Q: Which surface of the target does this binder cover?

A: A mostly helical face of a cullin N-terminal domain-containing protein from green plants, where nonpolar side chains lie among lysines and arginines. All structures and binding changes here come from computation, not measurement.

Q: The target sequence is: MTTHERKTVDLEEGWAFMQKGITKLKNILEGKPEPQFSSEDYMMLYTTIYNMCTQKPPHDYSQQLYDKYRESFEEYISSMVLPSLREKHDEFMLRELVKRWSNHKVMVRWLSRFFHYLDRYFISRRSLLALREVGLSCFRDLVRNQRESKKCSHFLART

The starting minibinder, 63 residues long, is: MLDQLTPEQREQFLKLVEHVQRQQRAAAAAAGGDDDDDDAIGRLTVEEIFEIYLMYLRFFKNR

Folding the sequences together gives this model.
């Protein structure tokens, strides 16, 4: 039907679209054949997050998307990174750890860009960690202490 | 920083740094040499490589 009003994006539907982009990114990091992200790809992913964060209450999903951003790193690290480290020893493990940290920075770079609206408008008003800091801390926390169900921000404050 | 390491560990660390920097130079050349995209190519500083090396020593010894 004809309508001029913006439809409410359901969290599950919007997240399913985001998951396609995140899966593509994971495939790229794992060295699988994938096209690179185009400017259009980036804009569609960013706009999906933006739309879900700017809907009228109770359909502002900013908090849920902030949580899902962190959970995406935790899931990838637990399912792919930690197993790859456990199966290696000595020098091979060292090289794998460096590779995994480097790839993690790439993942943080891309995901934080997709979710960038949160940095500008949600995080600053709530004294939350910026998306880059959330992403980077997830790796250190999970690598150091993978047996505990603690939030990534827990291990912080070492200087 | 390097004085925390045994001579063998220092040699291993310095070889690691050289290996990583060579890979990063190749990756930057392929990307057109834009230094503003360090996070986009996953560039690591020497300090980050050292942190990773210490993590390796601790993780390896802890299981």
């Amino acid at each position: 039907m004809t309508t001029h009003e913006r439809k409410t994006v359901d969290l599950e539907e919007g997240w399913a679209f985001m998951q396609k982009g995140i899966t593509k990114l994971k495939n790229i990091l794992e060295g699988k054949p994938e096209p690179q992200f185009s400017s259009e790809d980036y804009m569609m992913l960013y706009t999906t997050i933006y739309n879900m964060c700017t809907q009228k209450p109770p359909h502002d999903y900013s908090q849920q998307l902030y949580d899902k951003y962190r959970e995406s790193f935790e899931e990838y690290i637990s399912s792919m990174v930690l197993p790859s480290l456990r199966e290696k020893h000595d020098e091979f493990m060292l090289r794998e750890l460096v590779k995994r940290w480097s790839n993690h920075k790439v993942m943080v770079r891309w995901l934080s860009r997709f979710f960038h609206y949160l940095d500008r408008y949600f995080i600053s008003r709530r004294s939350l960690l910026a998306l880059r800091e959330v992403g980077l801390s997830c790796f250190r926390d999970l690598v150091r202490n993978q047996r505990e169900s603690k939030k990534c921000s827990h291990f912080l404050a070492r200087t | 920083m390097l004085d925390q390491l045994t001579p063998e560990q220092r040699e291993q660390f310095l070889k690691l740094v050289e290996h990583v920097q060579r890979q990063q130079r190749a990756a930057a050349a392929a990307a057109g040499g834009d230094d503003d995209d360090d996070d986009a190519i996953g560039r690591l500083t020497v300090e980050e490589i050292f942190e990773i090396y210490l993590m390796y020593l601790r993780f390896f010894k802890n299981r």

How do they meet?

A: Binder helices 1 and 3 cover target Leu94 and Val98, while acidic helix 2 faces target Lys105 and Arg109. Each candidate modifies the running best, initially this design, and its replacements are kept only if it improves on that design.

Q: After V20Y and Y56R, does the binder bind more or less avidly?

A: Far less avidly, the prediction says. In helix 3, Tyr56 originally rests against target Met93 and Leu94 and hydrogen-bonds to the Asp90 backbone, while Val20 in helix 1 grazes target Val98. The candidate cannot be placed reliably, but arginine plausibly suits that greasy patch poorly.

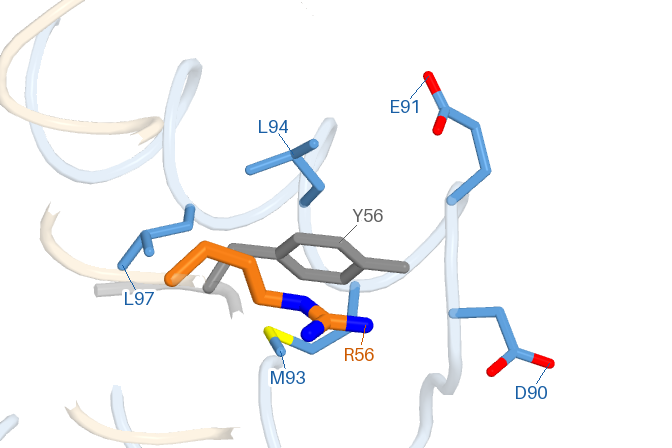
Y56R near target Asp90, Met93 and Leu94, with the old side chain gray, the new one orange and target residues blue. Only one of the repeated predictions is pictured each time, with dashes for its possible hydrogen bonds; the description keeps to bonds found in a majority of the models.

Q: Tighter or looser binding after L44M, E48R, I52K and F59Y?

A: Much looser, as modelled, with no dependable structure. Binder Leu44 and Ile52 normally lie against target Trp101, and Glu48 pairs with target Lys105. Reversing that charge and putting lysine into nonpolar packing are both likely liabilities.

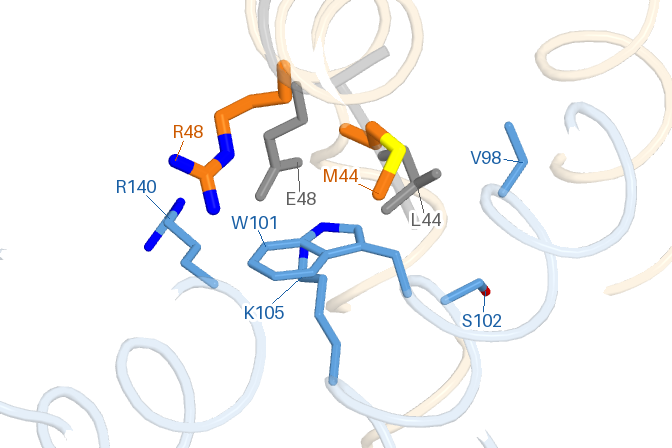
L44M and E48R, overlaid on the earlier pose, near target Trp101 and Lys105.

Q: Should the combination L16M, D39W and M55D be avoided?

A: Yes, predicted binding drops steeply and the placement becomes uncertain. Binder Leu16 ordinarily covers target Leu94 and Val98, Asp39 pairs with target Lys105 and Arg132, and Met55 meets target Leu97 and Val143. Aspartate may be costly in that last, oily setting.

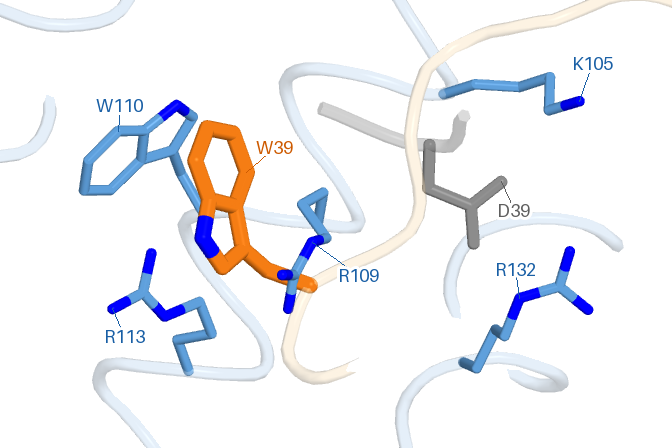
D39W, overlaid on the earlier pose, near target Lys105, Arg109 and Arg132.

Q: What's the binding verdict on V20E and R58D?

A: Unfavorable: much weaker computed binding, without a trustworthy pose. Removing binder Arg58 should ease repulsion from target Arg144, so the trouble may be the new charge at position 20, beside nonpolar target Val98.

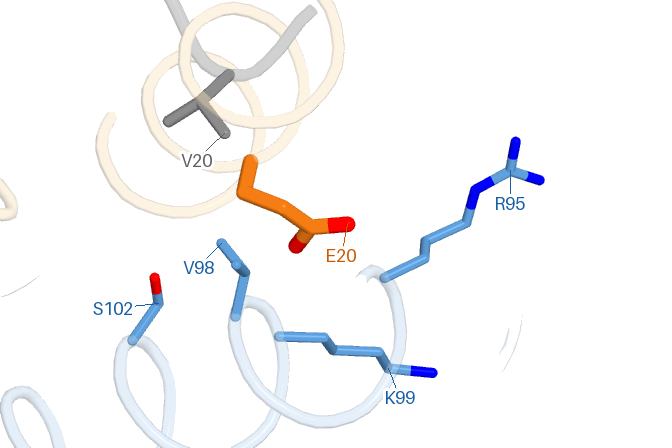
V20E near target Arg95 and Val98.

Q: With A40D, I41Q and E48Q, is binding more or less avid?

A: Less avid, by prediction. Asp40 in helix 2 gains a salt bridge to target Arg109, and position 41 stays in marginal contact. Binder Gln48, however, loses the bridge to target Lys105, which may matter more.

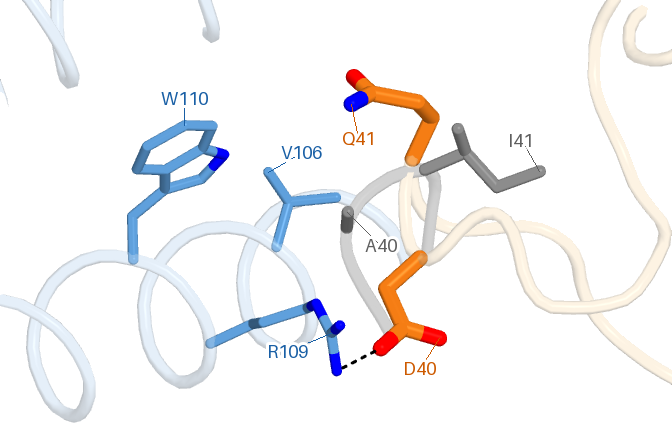
A40D and I41Q near target Val106 and Arg109.

Q: Tighter or looser with G42F, Y56F and F59N?

A: Looser, in the model. Binder Phe42 reaches target Val106 but gives up glycine's backbone hydrogen bond to target Ser102. Phe56 keeps its packing without the hydroxyl that bonds to target Asp90, and Asn59 meets target Arg144. The lost hydrogen bonds could outweigh the added contacts.

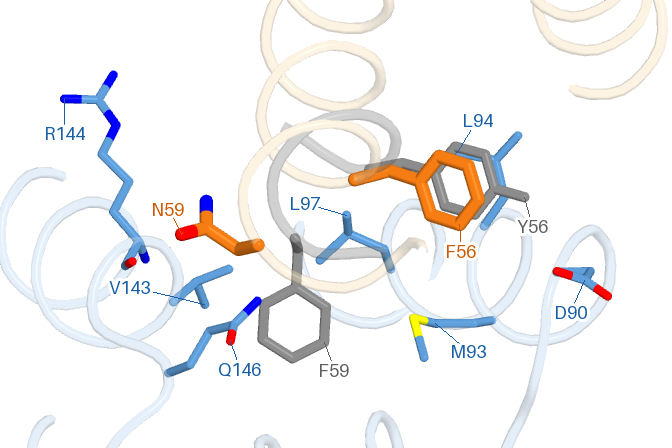
Y56F and F59N near target Asp90, Leu94 and Arg144.

Q: Should I41A with F59Y be avoided?

A: No, the pair boosts predicted binding and enters the running best. In helix 3, Phe59 only brushes the target, whereas Tyr59 settles against target Val143, Arg144 and Arg147. A ring with a polar tip may suit this mixed surface. Trimming binder Ile41 sacrifices little contact, though neither replacement is tested alone.

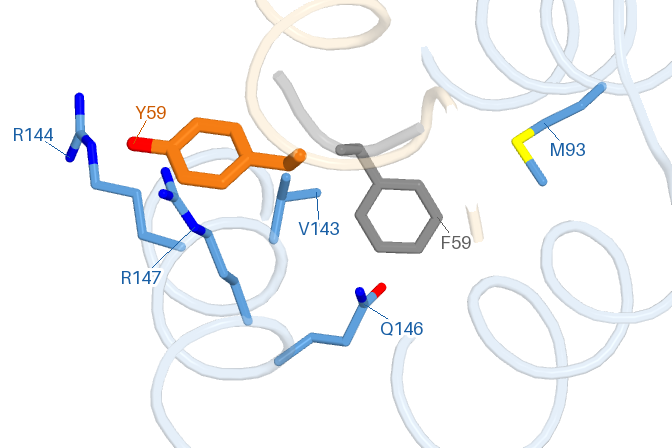
F59Y near target Val143, Arg144 and Arg147.

Q: What's the verdict on L44I, Y56D and F60Y?

A: Unfavorable: far weaker expected binding, and no credible placement. In the running best, Phe60 of helix 3 nestles among target Leu85, Met93, Leu97 and Val143, and Tyr56 covers target Met93 and Leu94. Adding a hydroxyl and a charge probably disrupts this hydrophobic cluster. The part played by Ile44 in the binder's loop is unclear.

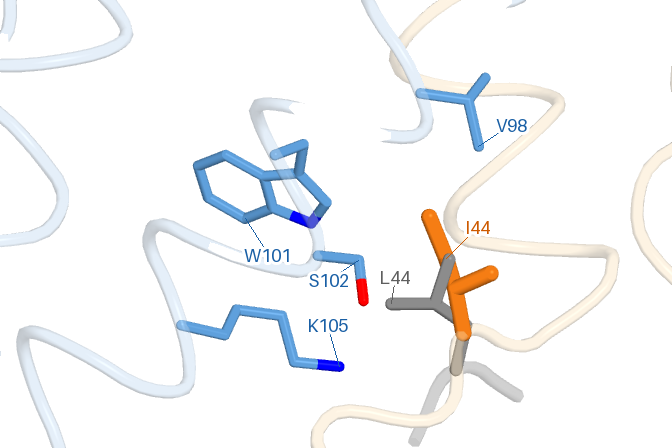
L44I near target Trp101 and Ser102.

Q: After R43E and F60H, does it bind more or less avidly?

A: Much less avidly, the model suggests. Loop position 43 keeps its backbone hydrogen bond to target Lys105, but His60 abandons phenylalanine's nonpolar contacts and merely skims target Asp90. That looks the likelier cause, although binder Asp39 also loses its bridge to target Arg132.

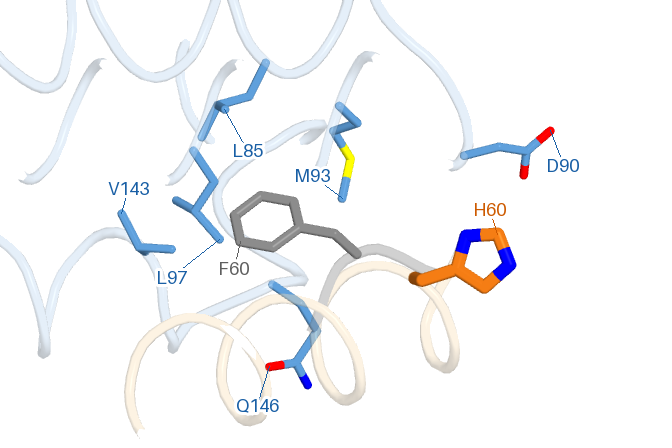
F60H near target Leu85, Asp90 and Met93.

Q: Tighter or looser after D37H and E48M?

A: Far looser, by computation, with the arrangement unresolved. Binder Asp37 and Glu48 form salt bridges to target Arg109 and Lys105 respectively, and neither replacement supplies the negative charge those pairings need.

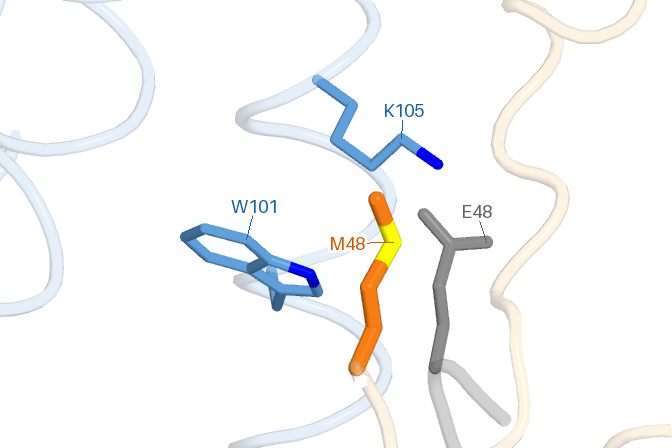
E48M near target Trp101 and Lys105.

Q: Should H19Y with D39Q be avoided?

A: No, modelled binding improves, and both carry forward. Tyr19 in helix 1 leans on target Arg95 as histidine does. Gln39 surrenders aspartate's salt bridges, but binder Asp38 now hydrogen-bonds to target Trp110, and Val20 closes onto target Val98. The benefit may come from these neighboring adjustments.

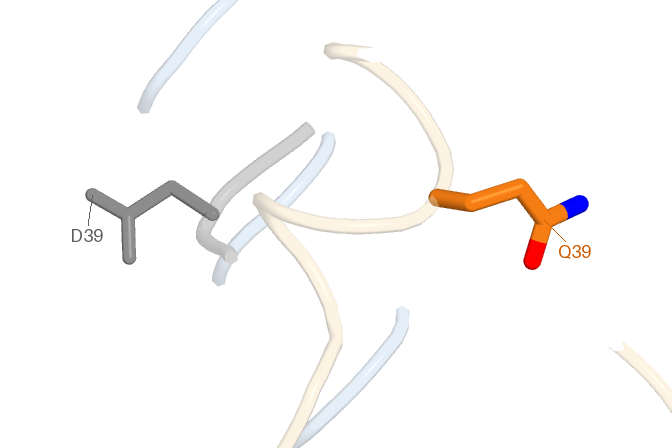
D39Q, with the old binder overlaid on the new pose and no target residue close enough to draw.

Q: What's the binding verdict on Y19H, E48Q, M55K and Y59L?

A: Unfavorable: much weaker predicted binding, with no reliable complex. The binder loses Glu48's charge opposite target Lys105 and Tyr59's ring against target Arg144 and Arg147. Lysine also seems ill suited to Met55's place among target Leu97, Phe139 and Val143.

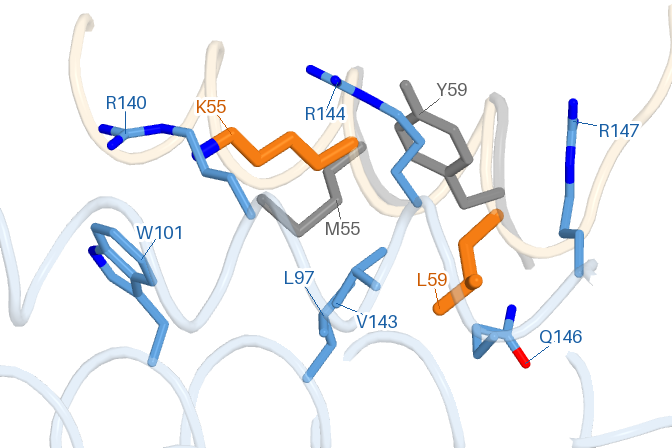
M55K and Y59L, overlaid on the earlier pose, near target Leu97, Val143 and Arg144.

Q: More or less avid binding after L16F, D37N, L44I and Y56V?

A: Less avid, as computed, and the binder shifts. Its positions 16, 44 and 56 remain packed, but Asn37 loses the bridge to target Arg109, and Met55 leaves target Phe139 and Val143. The altered side-chain shapes may seat helix 3 less well.

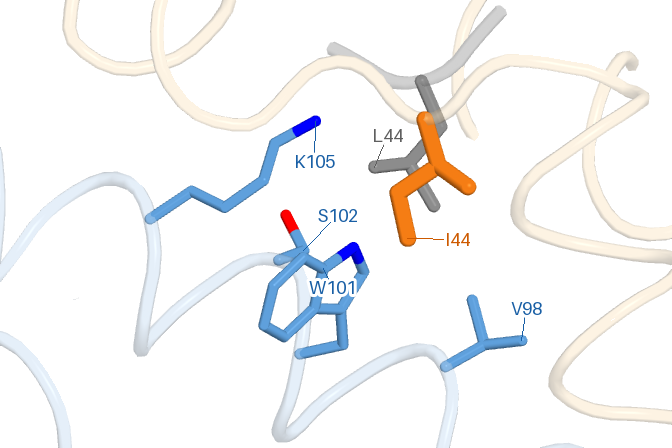
L44I near target Val98, Trp101 and Ser102.

Q: Tighter or looser after D38E and R63Q?

A: Neither, really, in the prediction, so the running best stands. Binder Glu38 still touches target Trp110, though without the hydrogen bond. The binder's terminal residue, 63, trades target Arg86 for Arg147.

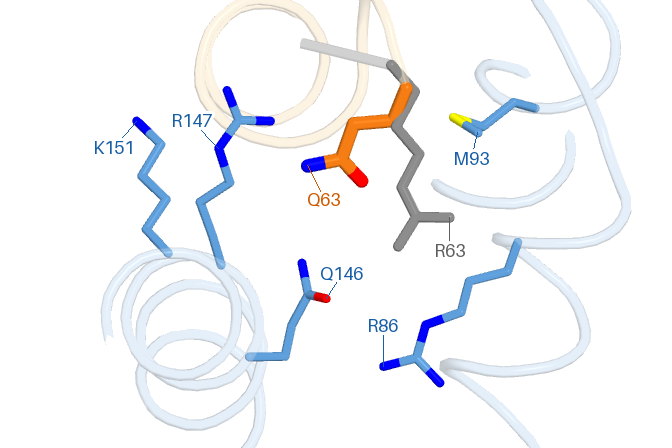
R63Q near target Arg86 and Arg147.

Q: Should the set L16Y, Y56F and R63N be avoided?

A: Yes, expected binding falls sharply, leaving no convincing pose. Binder Leu16 fits against target Leu94 and Val98, where tyrosine may be too bulky or polar. Tyr56 adjoins that patch and Arg63 touches target Arg86, so the blame could be shared.

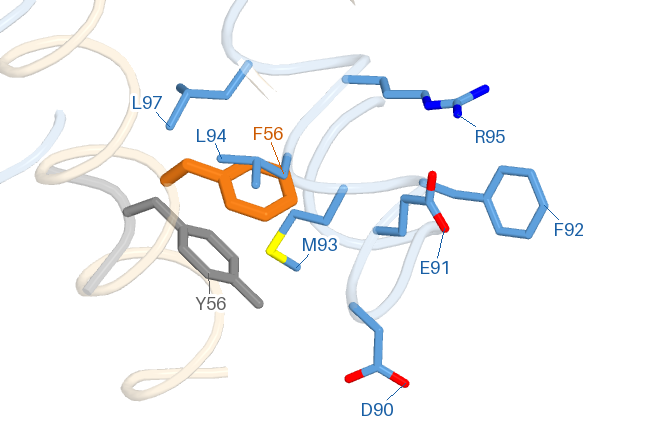
Y56F, overlaid on the earlier pose, near target Met93 and Leu94.

Q: What's the verdict on Y19S and L44N?

A: Unfavorable: far weaker modelled binding, with uncertain geometry. Binder Tyr19 normally rests on target Arg95, and Leu44 on target Trp101 and Ser102. Small polar replacements presumably cannot cover these surfaces as well.

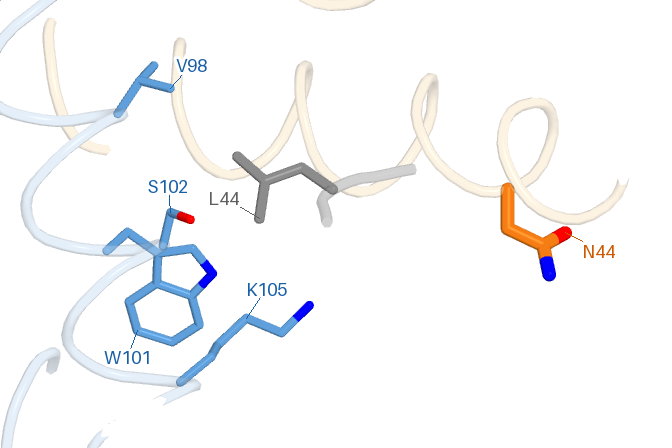
L44N, overlaid on the earlier pose, near target Trp101 and Ser102.

Q: After D37L and R63Y, does it bind more or less avidly?

A: Apparently neither; predicted binding looks unchanged, and neither is kept. Binder Leu37 exchanges the bridge to target Arg109 for packing against target Val106 and Trp110, perhaps an even trade. Tyr63 finds no lasting partner.

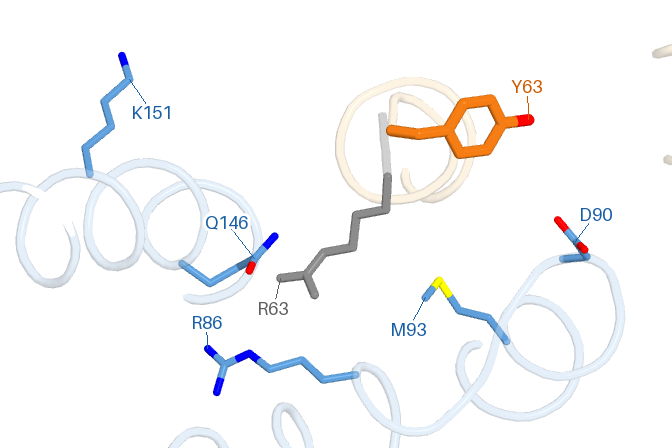
R63Y near target Arg86 and Met93.

Q: Tighter or looser after K15R, I52L and R63Q?

A: Tighter, the model indicates, making this the running best. Arg15 in helix 1 forms a salt bridge to target Glu91, where lysine has no stable contact. Leu52 preserves packing against target Leu97, Val98 and Trp101, while Gln63 makes only glancing contact. Binder Glu48 gains a hydrogen bond to target Trp101, though Asp37 loses its bridge. Arginine's reach and a better central fit could both contribute.

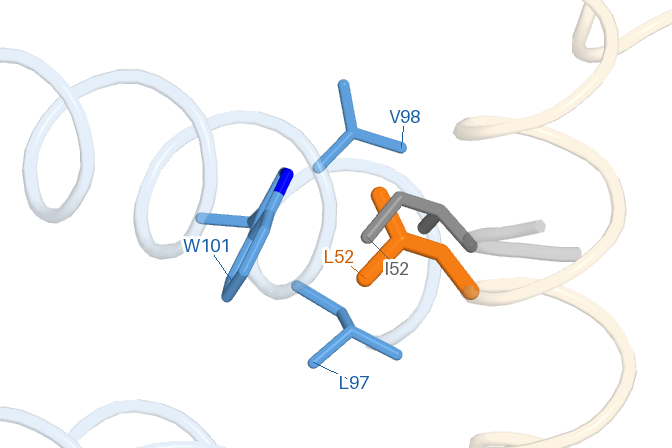
I52L near target Leu97, Val98 and Trp101.

Q: Should the combination D37E, A40R, L44V and E47P be avoided?

A: No, it strengthens computed binding and is kept. Binder Glu37 restores the bridge to target Arg109, perhaps through its extra length, and Val44 still covers target Val98, Trp101 and Ser102. Binder Arg40 and Pro47 have no persistent target partners, so contacts do not explain any effect of theirs.

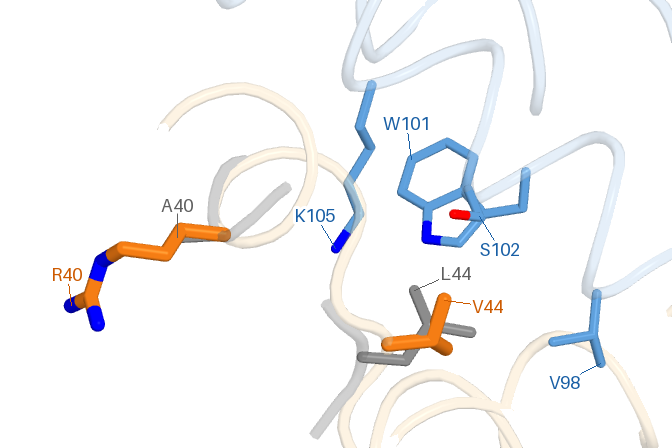
L44V and A40R, with target Val98, Trp101 and Ser102.

Q: Which design is best overall?

A: That last candidate, predicted to bind far better than the start. It carries K15R, H19Y, D37E, D39Q, A40R, I41A, L44V, E47P, I52L, F59Y and R63Q.

Its sequence is: MLDQLTPEQREQFLRLVEYVQRQQRAAAAAAGGDDDEDQRAGRVTVPEIFELYLMYLRYFKNQ

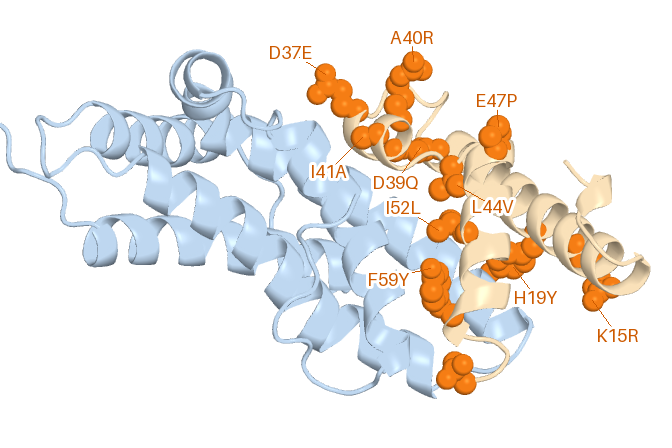
The final complex, with the target pale blue, the binder pale orange and side chains that differ from the start as orange spheres.

Q: What does this target want from a binder?

A: The predictions favor a nonpolar center with well-placed charges around it, although grouped replacements leave individual roles inferred. Binder Leu16, Val20, Val44 and Leu52 supply aliphatic packing over target Leu94, Leu97, Val98 and Trp101. Along helix 3, Met55 and the rings of Tyr56 and Phe60 extend that cover to target Leu85, Met93 and Val143, with Tyr59 against target Arg144.

Around this center, they favor acids at binder positions 48 and 37, facing target Lys105 and Arg109, and arginine at 15, facing target Glu91. Binder Tyr19 lies on target Arg95, Asp38 hydrogen-bonds to target Trp110, and the Gly42 backbone to target Ser102. Binder position 63 appears tolerant, 37 can accept leucine, and 39 needs no acid.

They disfavor charges at binder positions 20, 52, 55 and 56, polar replacements at 44 and 60, and losing the acid at 48. Every candidate with such a change is predicted to bind more weakly.